The site on this bacterial cytidine deaminase poses a mixed chemical problem. Small and branched hydrophobic side chains lie among polar amides, acidic groups and loop backbone, so a binder has to cover the greasy patches without leaving the polar groups short of hydrogen bonds. The binder here is a nanobody of 119 residues.

Target sequence: MLNTQQKQALIEQAIKARDVAYAPYSHYHVGAALLAANGEVFIGCNVENAAFPATICAERTAVVKAVSAGQQDFVAIAIATVDGGSPCGICRQVLNEFAPTLHVIITNDEGEIVLESSLDQLLPYGFGPSHLKTEK

Starting nanobody: QVQLQESGGGLVQPGGSLRLSCAASGFTSNNYLMYWVRQAPEKGLEWVSTILSDGGTTYYKDSVKGRFTVSRDNAKNTLYLQMNSLKPEDAAQYYCARLEFDEDFEHYRGQGTQVTVSS

In silico complex, binder last:
Amino acid sequence: MLNTQQKQALIEQAIKARDVAYAPYSHYHVGAALLAANGEVFIGCNVENAAFPATICAERTAVVKAVSAGQQDFVAIAIATVDGGSPCGICRQVLNEFAPTLHVIITNDEGEIVLESSLDQLLPYGFGPSHLKTEK
Amino acid sequence: QVQLQESGGGLVQPGGSLRLSCAASGFTSNNYLMYWVRQAPEKGLEWVSTILSDGGTTYYKDSVKGRFTVSRDNAKNTLYLQMNSLKPEDAAQYYCARLEFDEDFEHYRGQGTQVTVSS
Repeated sequence: MLNTQQKQALIEQAIKARDVAYAPYSHYHVGAALLAANGEVFIGCNVENAAFPATICAERTAVVKAVSAGQQDFVAIAIATVDGGSPCGICRQVLNEFAPTLHVIITNDEGEIVLESSLDQLLPYGFGPSHLKTEK
Repeated sequence: QVQLQESGGGLVQPGGSLRLSCAASGFTSNNYLMYWVRQAPEKGLEWVSTILSDGGTTYYKDSVKGRFTVSRDNAKNTLYLQMNSLKPEDAAQYYCARLEFDEDFEHYRGQGTQVTVSS
């Protein structure tokens, strides 16, 4: 678990990531800061699309950036919105693929923690790699 | 003052074992994400292993999984890296590190300890 100083630093990165969000339709700017096991932080912002289902959330943006850089082991994520909105179910599922016990920090745009939890509490009994047979 | 001191490196034959130690002072290491990195000649820093503050969750670079084990002794404020089945490509200067969040997530690290694998 991160200490207070570490959480605050990750939150600040998530808040900063909101500044580059592409949200012309909702005006709801979301930032995410994803901490990998090797100490790297991957920031993401939401990227809306006129075809709304093609929108990519900040959490997924951060995950795909990290995986593309070769990092698949995640420790914590900070998610910043104006009001501290929780990650959607698709984002919870995408995160669960890699880190079922991920430390999740949800904050508003002033850095106040709205919810701090583990992913397995936000997605109880989540479907993941252990439910698929990968034996050869 | 935050300080990390690595020790336990040396010369070992391929297939041999070494146990690296990282003595921490100026902070309680079990409150931090701690990790091992290494640097071989003509290469940048390479992440090796991480242990979370809960002491039970560990991560390893794929090339060392099953051979290396990271652990900590809270009573001694010391981090360990048990390295088994060493290969020539493991030869490097090994550093332990604490993630620093305030300056672009830079690291506090010690002077390092040299691991040499003779082939």

All structures and outcomes described here are predicted by a model, and none comes from an experiment. Residues are numbered sequentially along each chain, not by an antibody scheme. Each trial alters the incumbent, meaning the best design so far, and is judged against it.

## Trial 1: Y59N

Binder Y59, in CDR2, rests against target A37 and D73 and hydrogen-bonds to the backbone of target F74. With asparagine in its place, predicted binding is weaker, and the starting design remains the incumbent. The variant cannot be placed reliably on the target. A short amide probably lacks both the ring's surface and the hydroxyl's reach.

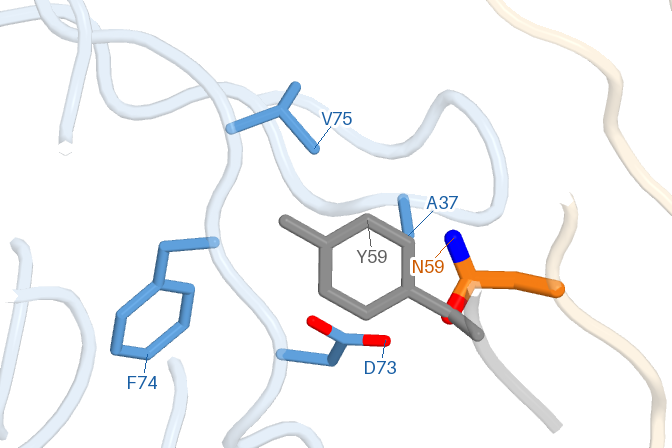
Y59N beside target A37, D73, F74 and V75, with the old side chain gray, the new one orange and target residues blue. In every panel, a dashed line is a polar contact in that particular model; only those that persist from model to model count as bonds in the text.

## Trial 2: H107N

This substitution puts asparagine at binder H107, a CDR3 position with no consistent target contact. The predicted effect is positive, and H107N is carried forward. The asparagine has no lasting partner either, and binder F105 loses contact with target Q13 and V41, so the contacts do not explain the gain.

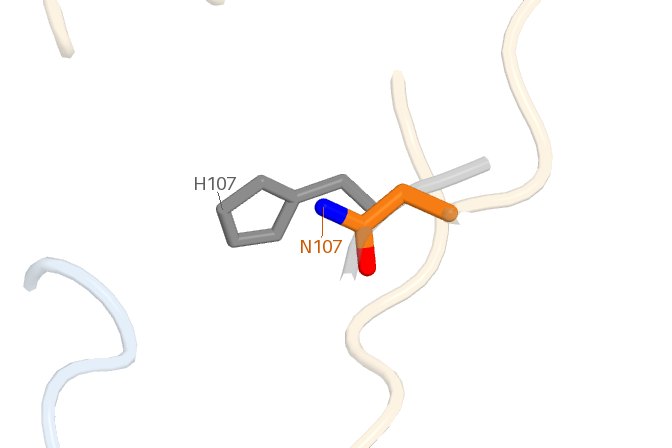
H107N, with no target residue near enough to draw.

## Trial 3: Y59L

In the incumbent, binder Y59 lies against target A37, D73 and V75. A leucine here is predicted to bind much worse, so tyrosine stays. No dependable binding geometry emerges. Since both a polar and an aliphatic replacement lose ground, the broad, flat shape of tyrosine may matter more than hydrophobicity alone.

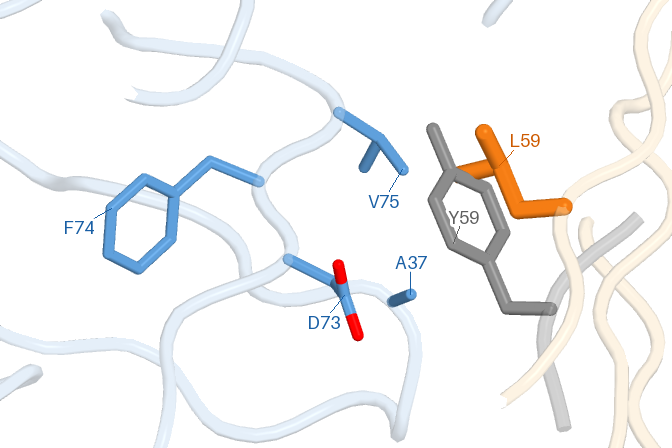
Y59L beside target A37, D73, F74 and V75.

## Trial 4: L99F

Phenylalanine replaces binder L99, a CDR3 residue that touches target L35 and G39. The predicted effect is negative, and leucine is retained. The new contacts are uncertain, but glycine lets a neighbour approach the backbone closely, and a rigid ring may be too bulky for that fit.

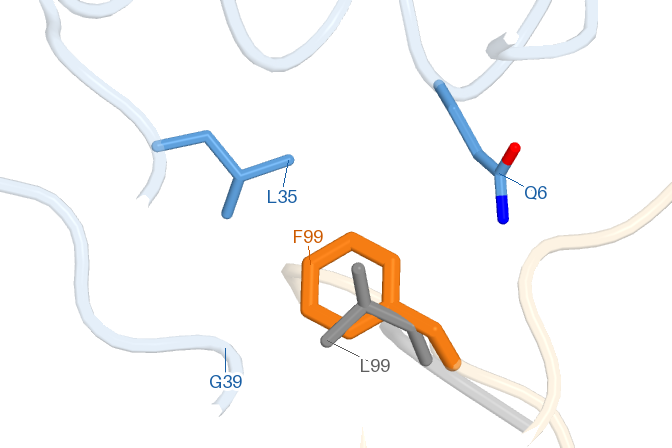
L99F near target Q6, L35 and G39.

## Trial 5: Y32D, L52I and F105I

Binder Y32, in CDR1, grazes target N3, Q5 and Q6. Binder L52, in CDR2, meets target V75, while F105 in CDR3 currently has no stable partner. With aspartate at the first position and isoleucine at the others, predicted binding is much weaker, and the set is dropped. The modelled complex is too uncertain to read. Losing aromatic surface or shifting the branch point at position 52 could hurt, but these effects cannot be separated.

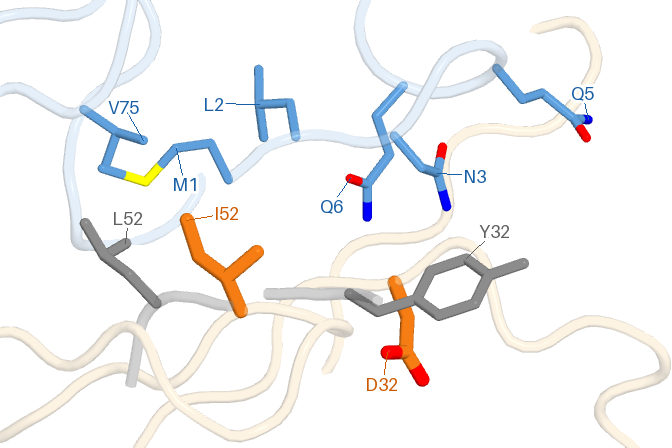
L52I and Y32D with target M1, L2, N3, Q5, Q6 and V75.

## Trial 6: T50L

Binder T50, in CDR2, hydrogen-bonds to the backbone of target A37. The leucine variant is predicted to bind far worse and is discarded. It has no well-defined position on the target. Leucine lacks a hydroxyl and takes more room, so it plausibly removes the hydrogen bond while crowding the target loop.

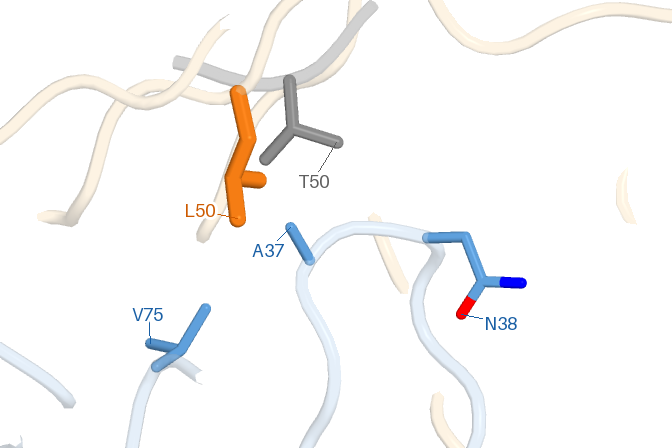
T50L near target A37, N38 and V75.

## Trial 7: L52Y, D54N and Y59L

These substitutions all fall in CDR2, where L52 touches target V75, D54 brushes target M1, and Y59 covers target A37, D73 and V75. Their combined predicted effect is strongly negative, leaving the incumbent in place. New contacts cannot be assigned with confidence. Y59L was very costly alone and could account for the loss, so little can be concluded about its companions.

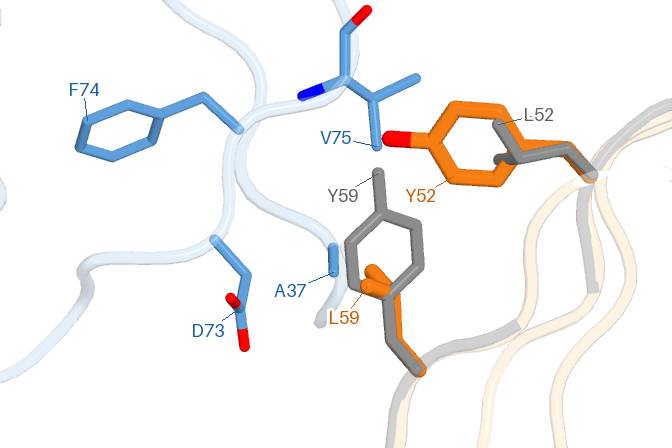
Y59L and L52Y laid onto the earlier design's pose, with target A37, D73, F74 and V75.

## Trial 8: F101W

Binder F101, in CDR3, sits against Q6 and A9 of a target helix and L35 of a target strand. Enlarging it to tryptophan makes predicted binding weaker, so phenylalanine stays. The variant's placement is unresolved. Tryptophan keeps the aromatic character, which suggests that its size or shape is a poor match for the space between helix and strand.

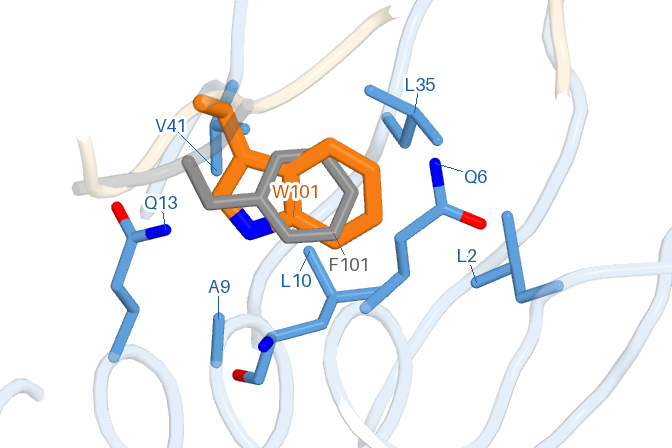
F101W among target L2, Q6, A9, L10, Q13, L35 and V41.

## Trial 9: L33V, D54Y and F101M

Binder L33, in CDR1, contacts target L2, binder D54 skims target M1, and binder F101 meets target Q6, A9 and L35. With valine, tyrosine and methionine in their respective places, the design is predicted to bind worse, and none is kept. There is no trustworthy geometry to inspect. A shorter valine or a flexible methionine might loosen the hydrophobic fit, though the new tyrosine could also contribute.

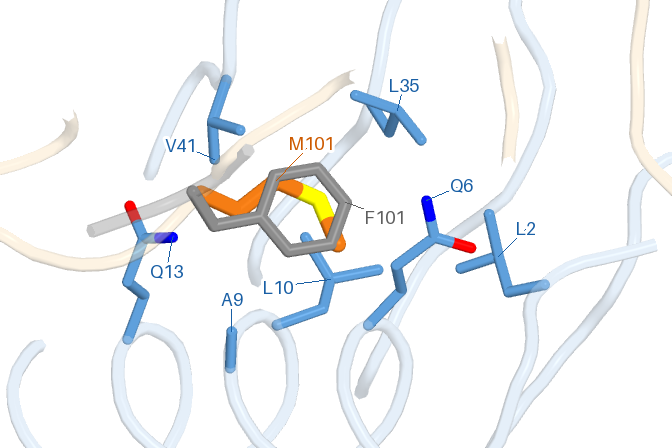
F101M among target L2, Q6, A9, L10, Q13, L35 and V41.

## Trial 10: Y32D, D54E and T57S

The binder residues changed here are peripheral: Y32 lightly touches target N3, Q5 and Q6, D54 just reaches target M1, and T57 makes no persistent contact. Predicted binding is stronger, and this variant becomes the incumbent.

Binder D32 now hydrogen-bonds to target N3, while binder E54 and S57 have no regular partners. Elsewhere, binder T50 gains packing against target A37, and binder S53 loses its hydrogen bond to the backbone of target M1. Aspartate may suit this amide-rich patch, but it is not tested alone, and it was also part of the losing set in trial 5.

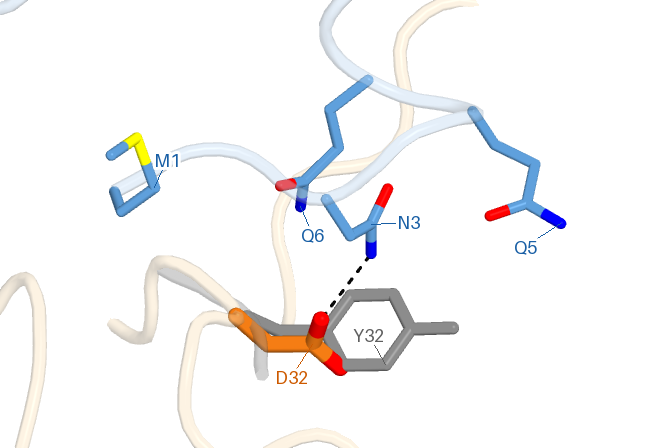
Y32D beside target M1, N3, Q5 and Q6.

## Trial 11: E106R

Arginine reverses the charge of binder E106, a CDR3 residue without a sustained target contact. The design is predicted to bind much better and takes over as the incumbent. R106 has no steady partner either, although binder N31 gains a hydrogen bond to the backbone of target Q5. The target carries a net negative charge, so longer-range electrostatics may help, as might a shift in the loop. Direct contacts at this position do not explain the gain.

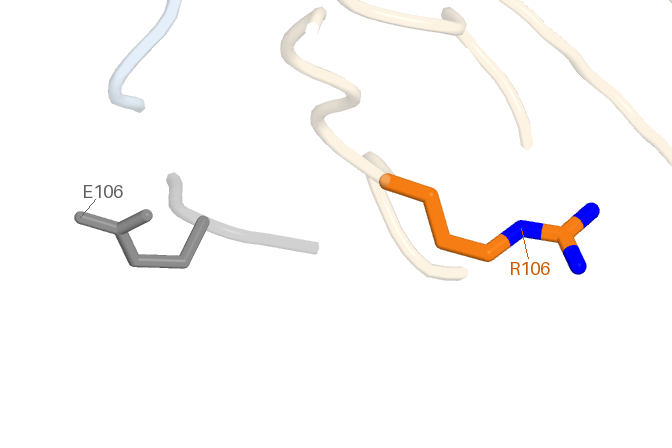
E106R, with the old binder laid onto the new pose and no target residue close enough to draw.

## Trial 12: L52T

Binder L52 now touches target M1, L2 and V75, and its backbone hydrogen-bonds to target Q6. Threonine leaves predicted binding about the same, so the incumbent stands. T52 keeps the contact with target L2 and the backbone bond, while binder N31 loses its bonds to the backbone of target Q5 and Q6. Leucine's full reach appears dispensable in this background.

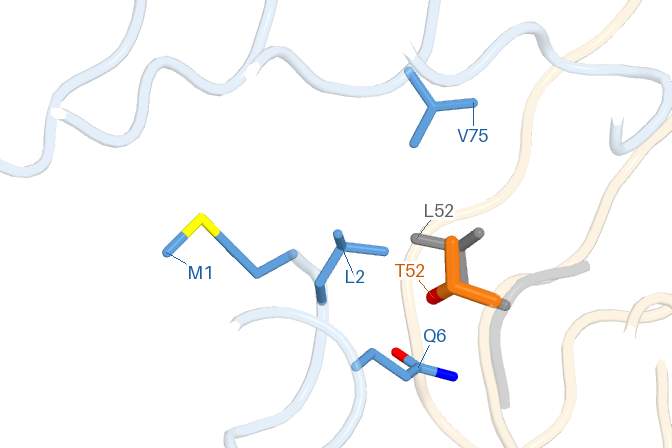
L52T near target M1, L2, Q6 and V75.

## Trial 13: S57T

This substitution restores the original threonine at binder S57, which now hydrogen-bonds to the backbone of target M1. The predicted effect is roughly neutral, and serine stays. Threonine makes the same bond, probably because both residues carry a hydroxyl. Binder S53 gains a hydrogen bond to target Q6, while those from binder N31 to target Q5 and binder L52 to target Q6 disappear.

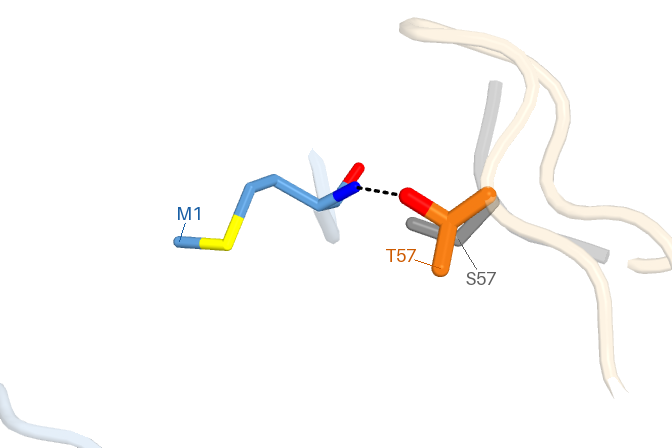
S57T beside target M1.

## Trial 14: L52R

Arginine replaces binder L52, with its contacts to target M1, L2 and V75 and its backbone bond to target Q6. Predicted binding is far weaker, and the substitution is rejected. No convincing arrangement of the complex is found. Because small, polar threonine is tolerated, the likely difficulty is arginine's length or charge among hydrophobic neighbours.

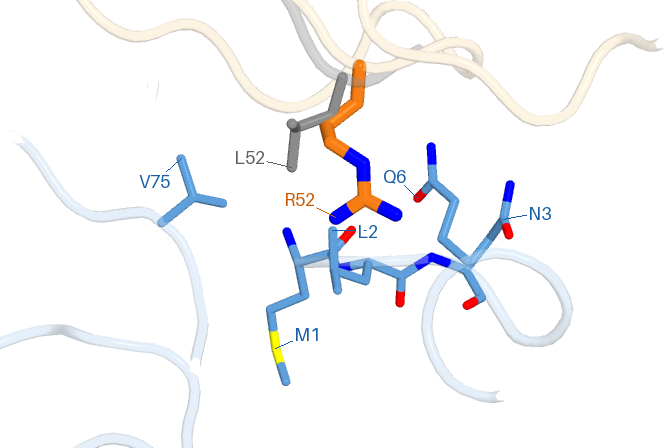
L52R laid onto the earlier design's pose, with target M1, L2, N3, Q6 and V75.

## Trial 15: D32G, E103Q and N107L

In the incumbent, the backbone of binder D32 hydrogen-bonds to target Q6, binder E103 grazes target Q13, and binder N107 hydrogen-bonds to the backbone of target G39. The predicted effect of the three substitutions is strongly negative, and none is carried forward.

Binder G32 has no stable contact, Q103 still grazes target Q13, and L107 touches target G39 without the hydrogen bond. Binder Y35 loses its packing against that glycine, and binder N31 trades its bonds to the target backbone for different ones to target N3, Q5 and Q6. Lost polar contacts and a more flexible CDR1 are plausible causes, but no single substitution can be blamed.

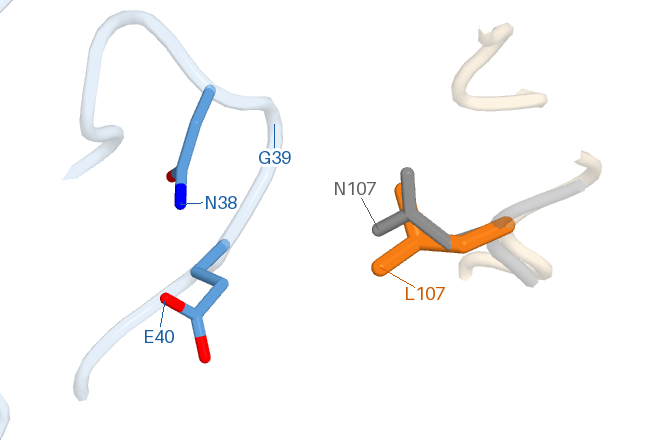
N107L near target N38, G39 and E40.

## Trial 16: F101L

Leucine replaces the ring of binder F101, which lies against target Q6, A9 and L35. This variant is predicted to bind much worse, so the incumbent holds. Its contacts cannot be read reliably. Taken with the tryptophan result, the loss suggests that this spot favors a flat ring of phenylalanine's size.

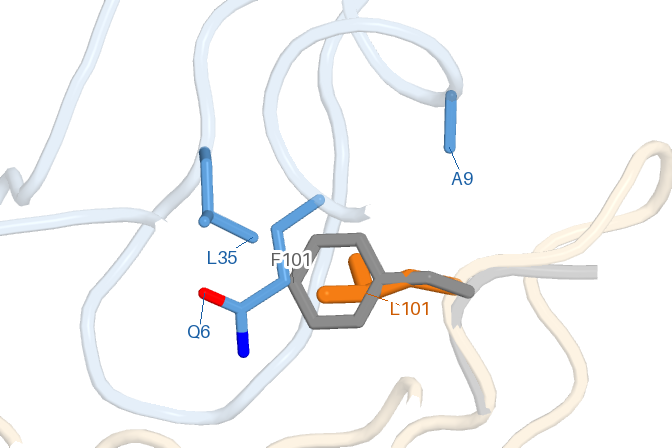
F101L beside target Q6, A9 and L35.

## The resulting design

The best design is the incumbent from trial 11, carrying Y32D, D54E, T57S, E106R and H107N. It is predicted to bind much better than the start, with moderate confidence in the modelled interface.

Final nanobody: QVQLQESGGGLVQPGGSLRLSCAASGFTSNNDLMYWVRQAPEKGLEWVSTILSEGGSTYYKDSVKGRFTVSRDNAKNTLYLQMNSLKPEDAAQYYCARLEFDEDFRNYRGQGTQVTVSS

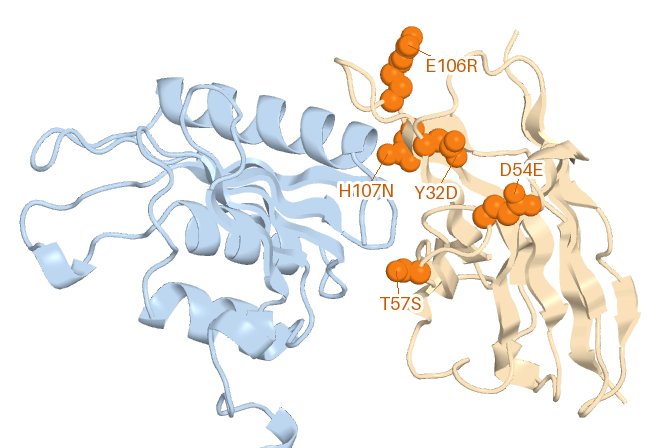
The whole final complex, with the target pale blue, the binder pale orange and side chains that differ from the start as orange spheres.

## What this target wants

The predictions favor closely fitted hydrophobic side chains: binder F101 against target Q6, A9 and L35, binder L99 over target G39, and binder Y59 at target V75. Binder L33, W47 and F105 extend this surface in the model, although none is tested alone. Binder position 52 accepts leucine or threonine.

Around this core, the predictions favor small polar residues that can hydrogen-bond to the target backbone: threonine at binder position 50 for target A37, serine or threonine at 57 for target M1, and asparagine at 107 for target G39. Binder N31 and Y35 make similar bonds but are never varied. Arginine is strongly preferred to glutamate at binder position 106 despite having no steady contact, while D32 and E54 are supported only as part of a group.

The changes to avoid, by these predictions, are extra bulk at binder positions 50 and 99, arginine at 52, loss of the ring at 59, and either a larger ring or an aliphatic side chain at 101.